Q: The target is a DUF3768 domain-containing protein from Alphaproteobacteria: MDEDSVTKIRQLNDHARCNFADCQIVLTRAVQKLENLDCLFTQIQQFDVFTQANDPYGEHDFGSLRFAGETIFWKIDYYDLDRRNHSPDPSDPNVTARVLTIMLGEEY

The starting nanobody is: QVQLQESGGGLVQAGGSLRLSCAASGSLFSIYVMGWYRQAPGKQREFVAISLSSFTNYAGSVKGRFTISRDNAKNTVYLQMNSLEPEDTAVYYCNVKQGLSSYWGQGTQVTVSA

In silico complex, binder last:
């Protein structure tokens, strides 16, 4: 994948995470039961600790944080528009359905 | 299955205000995203605002002028649009996302005259 495609994917992922827009948002049942979800959403929106170890391709599609004594993972997956297969081109929002999943670390 | 009914669009002069409403009915989860998108003629549909629980967010072009709010008892989301500009002219669509499902209203026209 060339650098222009990775940059576009990162921009689309940052847009989805920072705005909770242009994506499906899935909360696991365990996450739905947590208190102060608005604070959790704010922390995910503000997440900026991308490193070579946790983000080796620079796509900004995964992160881990501590919240309310729990480890929380958030993850963006790229599907085709029917959500049956991987997207044919994650850099093209016209053929990609993004899903942002928020889960406990033990659920990953 | 979720049905959406939008209302509140219309014609307004620049600087004016409108309030859009979108009522959701059907099989709603306890947590779901409601939001507003818009599409001007010849342009792609763009994000305007979302509400998830009490968390809200806005596109940069409307921040400070538009306010999304929610009446959970009625499963209704509102978009208060102040200081309207001709560039806000578009069809405004209500959207509900829950789990892997996404539902769209038919849209309501907002026209802002100079």
């Amino acid at each position: 994948m060339d650098e222009d495609s990775v940059t576009k994917i990162r921009q689309l992922n940052d847009h989805a995470r920072c705005n909770f827009a242009d994506c499906q948002i899935v909360l696991t049942r365990a996450v739905q039961k947590l208190e102060n979800l608005d604070c959790l959403f704010t922390q995910i929106q503000q997440f900026d600790v991308f490193t070579q170890a946790n983000d080796p391709y620079g796509e900004h599609d995964f992160g881990s944080l501590r919240f309310a004594g729990e480890t929380i993972f958030w993850k963006i997956d790229y599907y085709d528009l029917d959500r049956r297969n991987h997207s044919p081109d994650p850099s093209d929002p016209n053929v990609t359905a993004r899903v942002l999943t928020i889960m406990l670390g033990e659920e990953y | 299955q979720v049905q959406l009914q939008e209302s509140g669009g219309g014609l307004v002069q620049a600087g004016g205000s409108l309030r859009l409403s979108c009522a959701a009915s059907g099989s709603l989860f306890s947590i779901y995203v409601m939001g507003w998108y818009r599409q001007a003629p010849g342009k792609q549909r763009e994000f305007v605002a979302i509400s998830l629980s009490s968390f809200t967010n806005y596109a940069g072009s409307v921040k400070g002028r538009f306010t999304i709010s929610r009446d959970n008892a009625k499963n209704t989301v509102y978009l208060q649009m102040n200081s309207l500009e001709p560039e806000d002219t578009a069809v405004y669509y209500c959207n509900v996302k829950q789990g892997l499902s996404s539902y769209w209203g038919q849209g309501t026209q907002v026209t802002v005259s100079a």

How does it sit?

A: Numbering runs sequentially along each chain, not by an antibody scheme. In the nanobody's CDR2, L52 and F55 rest against target F20 and F41, while S54 and N57 hydrogen-bond to target D38 and N19. CDR3 runs along the target strand carrying Q24, making backbone hydrogen bonds and reaching target R83 and V99. In CDR1, I31 meets target L27 and Q32, and V33 meets target I25. Framework Y37 bonds to the backbone of target D22, and F47 covers target H15, N19 and A21. All structures and outcomes here are computed, and none has been confirmed by experiment.

Q: Is L52->Y + L100->F in the nanobody expected to enhance or reduce affinity?

A: It is expected to reduce it sharply. L52 lies against target F20 and F41, and L100 contacts target Q24, R83 and V99. With both made aromatic, the nanobody has no reliable placement. Crowding is plausible, but neither substitution can be blamed individually. The starting design remains the current lead.

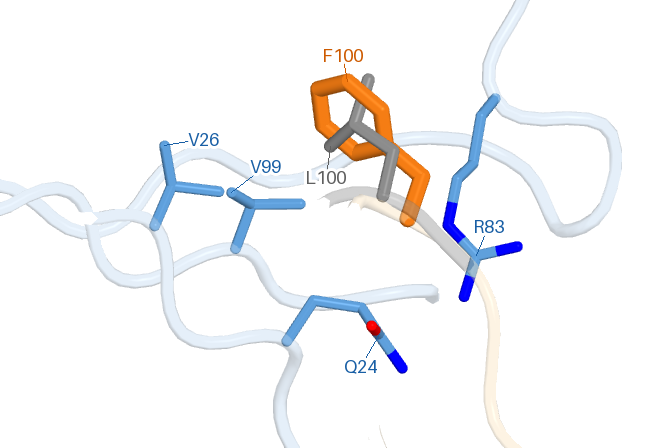
L100->F beside target Q24, V26, R83 and V99, with the old side chain gray, the new one orange and target residues blue. Here and below, any dashes link polar atoms that lie close in one sampled model; some don't hold up in repeat predictions, and the text doesn't count them.

Q: Does the K97->L variant hold onto the target as well as before?

A: No, it is predicted to hold on far less well and is dropped. K97 lies along target C23 and Q24, whereas leucine leaves the complex uncertain. Lysine's long, flexible chain and charged tip may suit this partly polar spot better than a branched hydrocarbon.

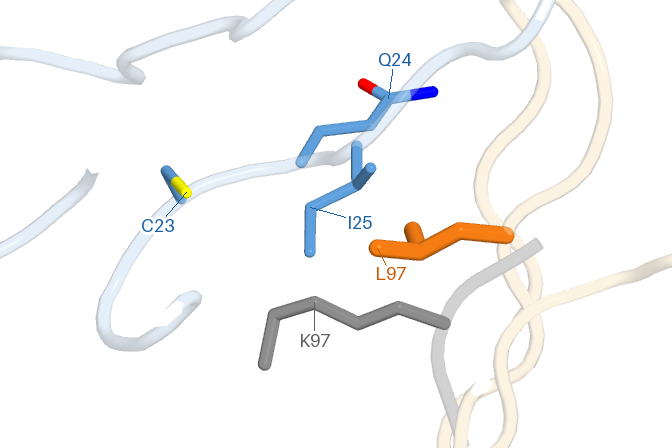
K97->L near target C23, Q24 and I25.

Q: Would V33->T + L52->I count as affinity-maturing?

A: Yes, predicted affinity improves, and this becomes the current lead. T33 only grazes target I25, where valine packed, and I52 keeps target F41 but leaves F20. Nearby, nanobody F55 gains contact with target D38, while S54 loses its backbone bond to it. The loop may settle more comfortably, but the contacts give no clear explanation, and the credit belongs to the pair.

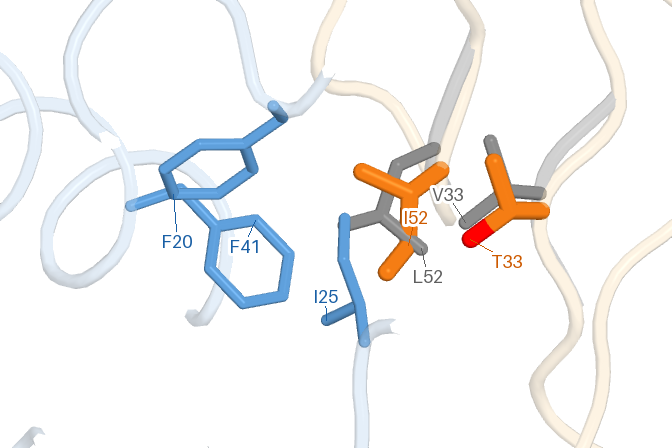
V33->T + L52->I with target F20, I25 and F41.

Q: Should I expect I31->D to boost binding?

A: No, expect a steep decline, so I31 stays. Isoleucine touches target L27 and Q32. Aspartate adds a hydrogen bond to Q32 but loses L27, which suggests that the polar bond cannot repay the loss of hydrophobic cover.

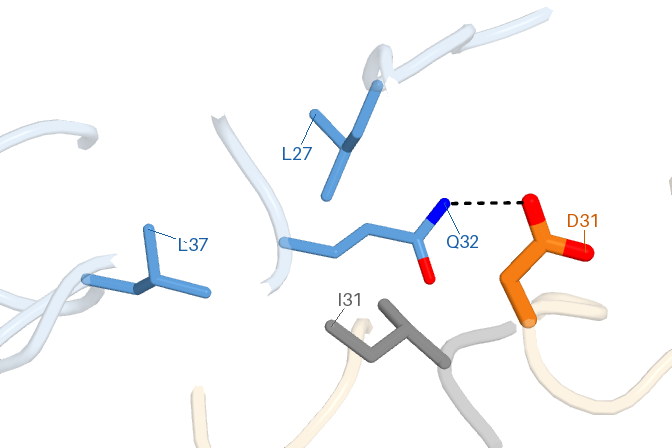
I31->D near target L27, Q32 and L37.

Q: Is F55->Y expected to raise or lower affinity?

A: It is expected to lower it greatly, and F55 is kept. Phenylalanine nestles against target F20, D38 and F41, while the tyrosine variant finds no convincing position. The only addition is a hydroxyl, so the site probably lacks room or a bonding partner for it.

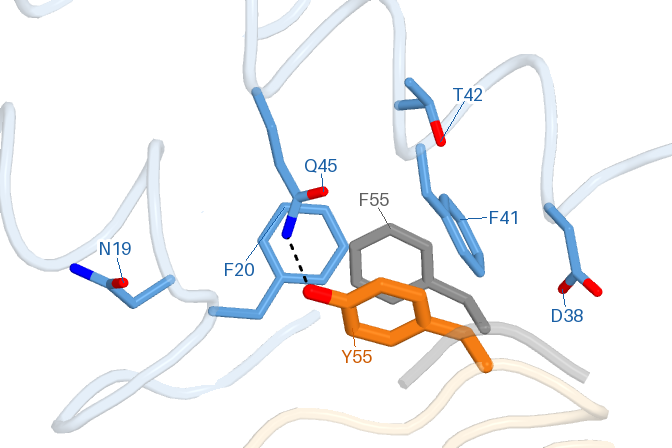
F55->Y among target F20, D38, F41 and Q45.

Q: With G99->R, does the nanobody hold on as well?

A: No, its modelled hold weakens, so glycine stays. Both residues make a backbone hydrogen bond to target Q24, and the arginine side chain adds no contact. Glycine's backbone freedom may help the loop lie along the strand.

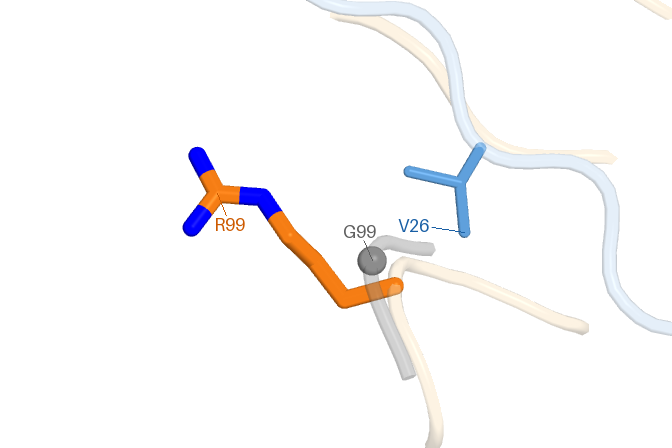
G99->R beside target V26.

Q: Would I52->P mature affinity?

A: No, it is predicted to erode affinity severely and is discarded. I52 presses on target F41, but with proline no dependable complex emerges. Proline restricts the backbone and lacks an amide hydrogen, so it may distort CDR2.

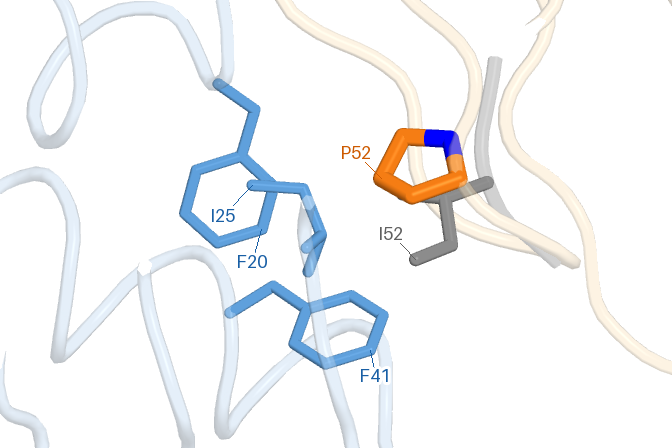
I52->P facing target F20, I25 and F41.

Q: Is a boost in binding likely from S54->R?

A: No, a decline is predicted, and S54 remains. Serine hydrogen-bonds to target D38, while arginine lies against it and forms a salt bridge. The charges match, but the long side chain may cost more to accommodate than the bridge returns.

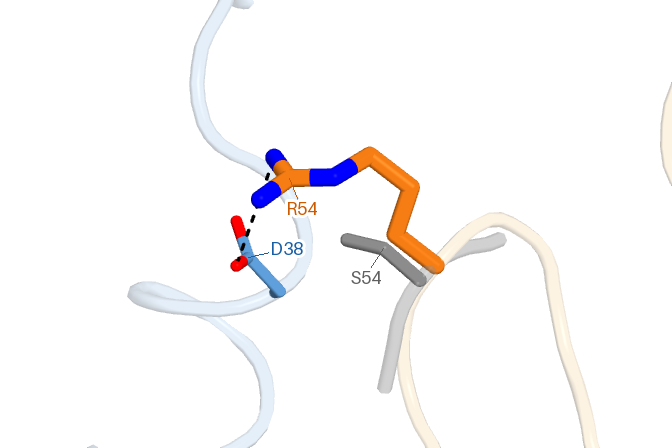
S54->R next to target D38.

Q: Is S30->M expected to be affinity-enhancing or affinity-reducing?

A: It is expected to be reducing, so it is left out. S30 brushes target Q32, and methionine makes no lasting contact. A hydrophobic chain seems to find nothing to cover here.

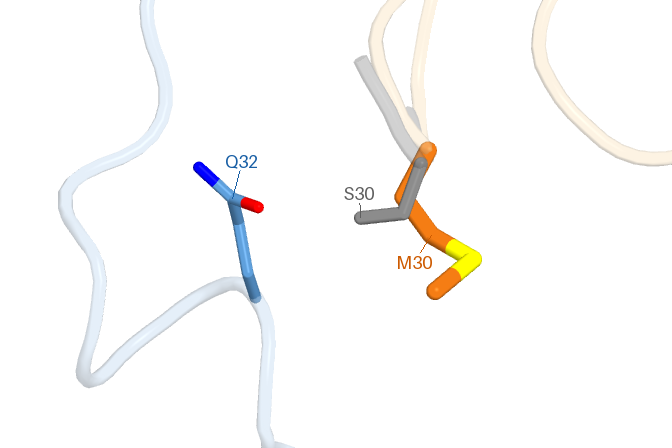
S30->M near target Q32.

Q: Does the S30->E variant keep its hold?

A: No, it is predicted to bind less well, and serine stays. Glutamate also gives up the light touch on target Q32. Since an oily and a charged replacement both lose ground, serine's small size may be what suits this edge.

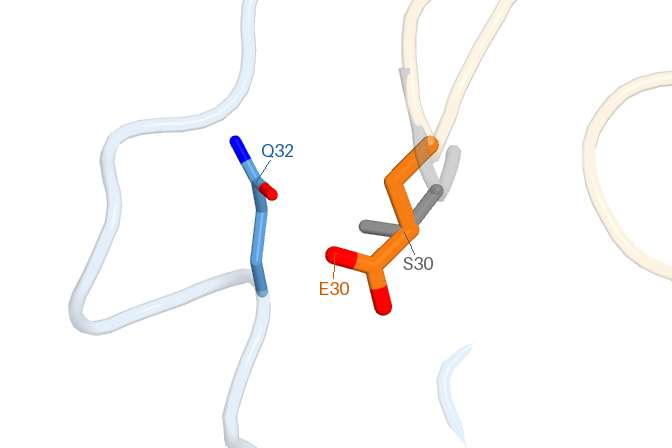
S30->E near target Q32.

Q: Would L100->I be an affinity-maturing change?

A: No, computed affinity falls, so leucine is retained. In the current lead, L100 rests on target V99. Isoleucine instead leans on target R83 and makes a backbone bond to it. Branching closer to the backbone may keep it from reaching that hydrophobic valine.

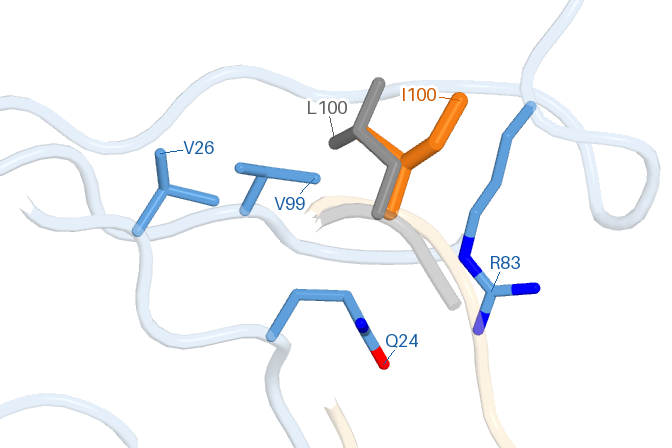
L100->I among target Q24, V26, R83 and V99.

Q: Should I expect S101->D to strengthen binding?

A: No, expect a decline, which leaves the current lead unchanged. Serine and aspartate make the same backbone hydrogen bond to target Q24, so the contacts do not account for the loss.

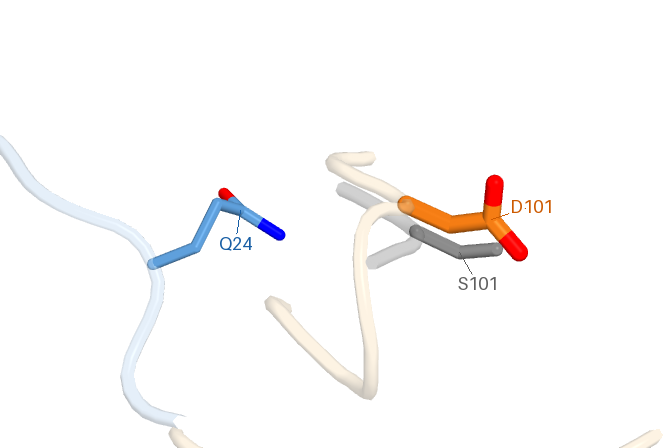
S101->D beside target Q24.

Q: Is Y58->F expected to enhance or reduce affinity?

A: It is expected to do neither, and Y58 stays. Either ring only skims target N19, so the hydroxyl appears to contribute little.

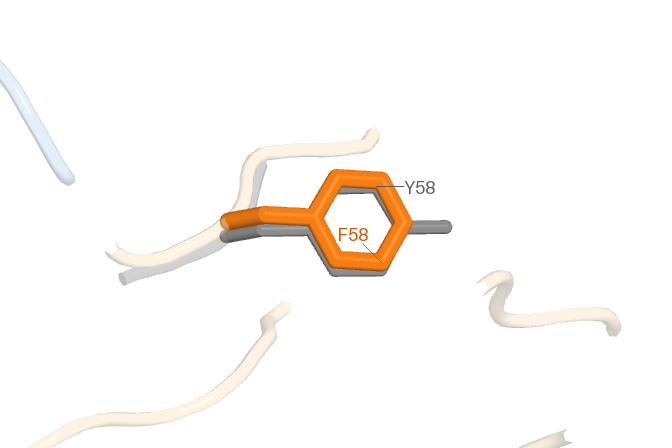
Y58->F, with no target residue close enough to be drawn.

Q: Does the S102->D variant hold on as well as before?

A: Yes, and it is predicted to hold on better, making it the current lead. Serine scarcely reaches target Q24, whereas aspartate forms a salt bridge with target R83. The gain probably comes from giving an underused position a complementary charge with little added bulk.

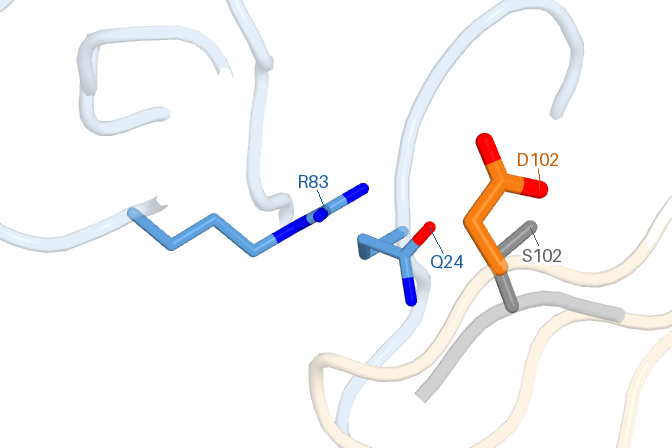
S102->D with target Q24 and R83.

Q: Would F29->S mature affinity?

A: Yes, modelled affinity rises, and the current lead now carries S29. Neither residue makes steady contact with the target, so the contacts offer no explanation. An indirect effect on the shape of CDR1 is possible.

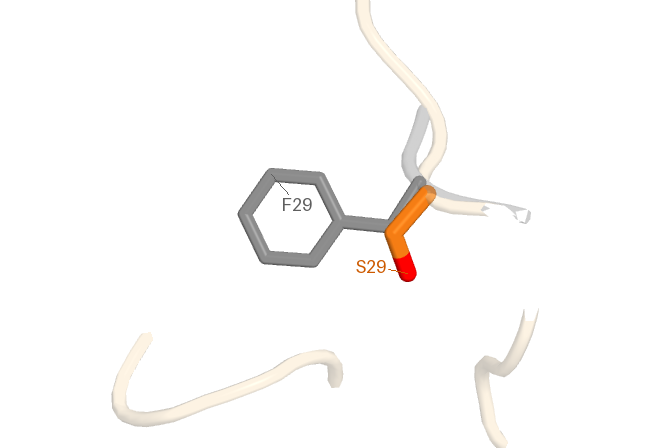
F29->S, with no target residue near enough to show.

Q: On this background, should I expect S101->D to boost binding?

A: No, expect essentially no change, so S101 is kept. The backbone bond to target Q24 again survives. The earlier penalty does not recur with S29 and D102 present, suggesting that the effect depends on context.

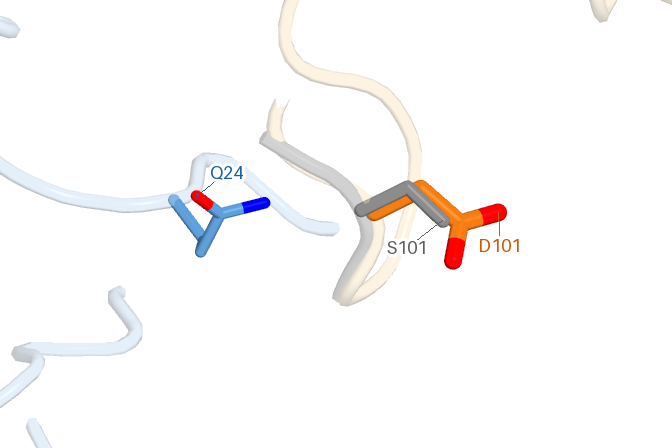
S101->D alongside target Q24.

Q: Is I50->Y + F55->S expected to help or harm affinity?

A: It is expected to harm it badly, and both are dropped. I50 touches target F20, and F55 covers target F20, D38 and F41. The variant cannot be placed with confidence. Tyrosine may crowd the patch while serine uncovers it, but their effects cannot be separated.

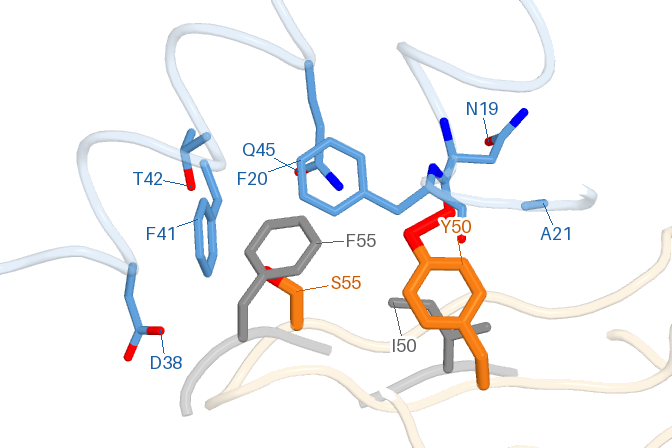
I50->Y + F55->S around target F20, D38 and F41.

Q: Does the N57->H variant still hold onto the target as well?

A: Yes, about as well by prediction, though the current lead keeps N57. Asparagine hydrogen-bonds to target Q45 and to N19, including its backbone. Histidine loses the Q45 and backbone bonds but still bonds to N19 and lays its ring against it, which may compensate.

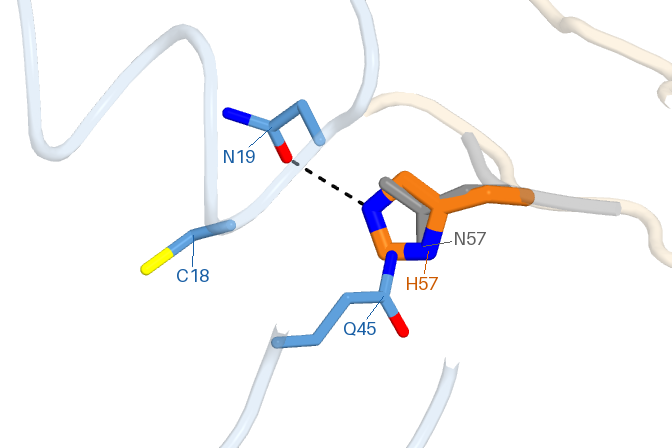
N57->H near target C18, N19 and Q45.

Q: Would G99->N + L100->I be considered affinity-maturing?

A: No, predicted affinity erodes, and the current lead stands. The backbone bonds to target Q24 and R83 persist, but I100 lacks the packing that L100 now makes on target R83 and V99. Nanobody N57 also loses its bond to the backbone of target N19. This fits the earlier loss with isoleucine alone, leaving asparagine's share unknown.

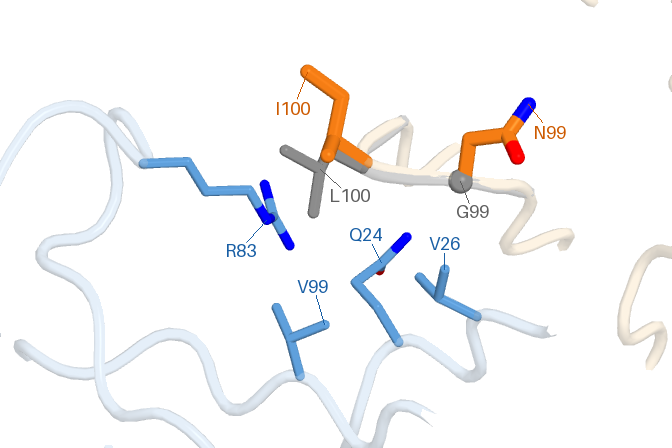
G99->N + L100->I with target Q24, V26, R83 and V99.

Q: Which design comes out best overall?

A: The one carrying F29->S + V33->T + L52->I + S102->D, which is predicted to bind far better than the start, with a confidently modelled interface.

Its sequence is: QVQLQESGGGLVQAGGSLRLSCAASGSLSSIYTMGWYRQAPGKQREFVAISISSFTNYAGSVKGRFTISRDNAKNTVYLQMNSLEPEDTAVYYCNVKQGLSDYWGQGTQVTVSA

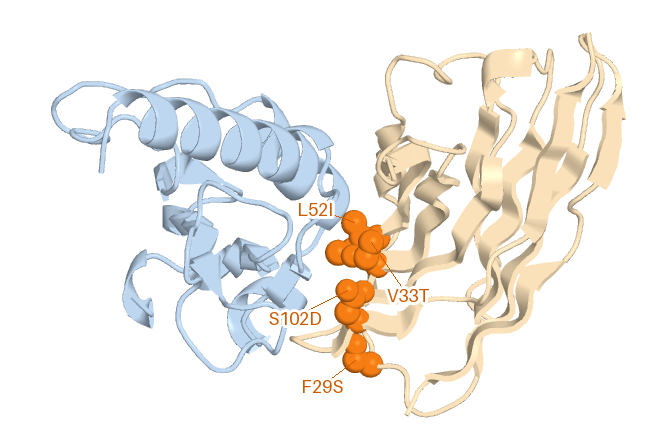
The whole final complex, with the target pale blue, the nanobody pale orange and side chains that differ from the start as orange spheres.

Q: What does this target want from a binder?

A: The predictions favor hydrophobic side chains of the right shape over target F20, I25 and F41, supplied by nanobody I50, I52 and F55. Polar contacts border that patch: a small S54 bonds to target D38, and asparagine or histidine at 57 bonds to target N19. Framework Y37 and F47 contact the neighboring target loop, though neither is varied.

Along the target's Q24 strand, they favor nanobody K97, a flexible G99 and backbone hydrogen bonds, with L100 reaching target V99 and an acidic D102 pairing with target R83. In CDR1, they favor a hydrophobic I31, a small S30, which ends up hydrogen-bonded to target Q32, and serine over phenylalanine at 29.

In the nanobody, the predictions argue most strongly against aspartate at 31, proline at 52, tyrosine at 55 and leucine at 97. They also disfavor long side chains at 30, 54 and 99, and isoleucine at 100. A new hydrogen bond or salt bridge is no guarantee of a predicted gain when it displaces a contact that already fits.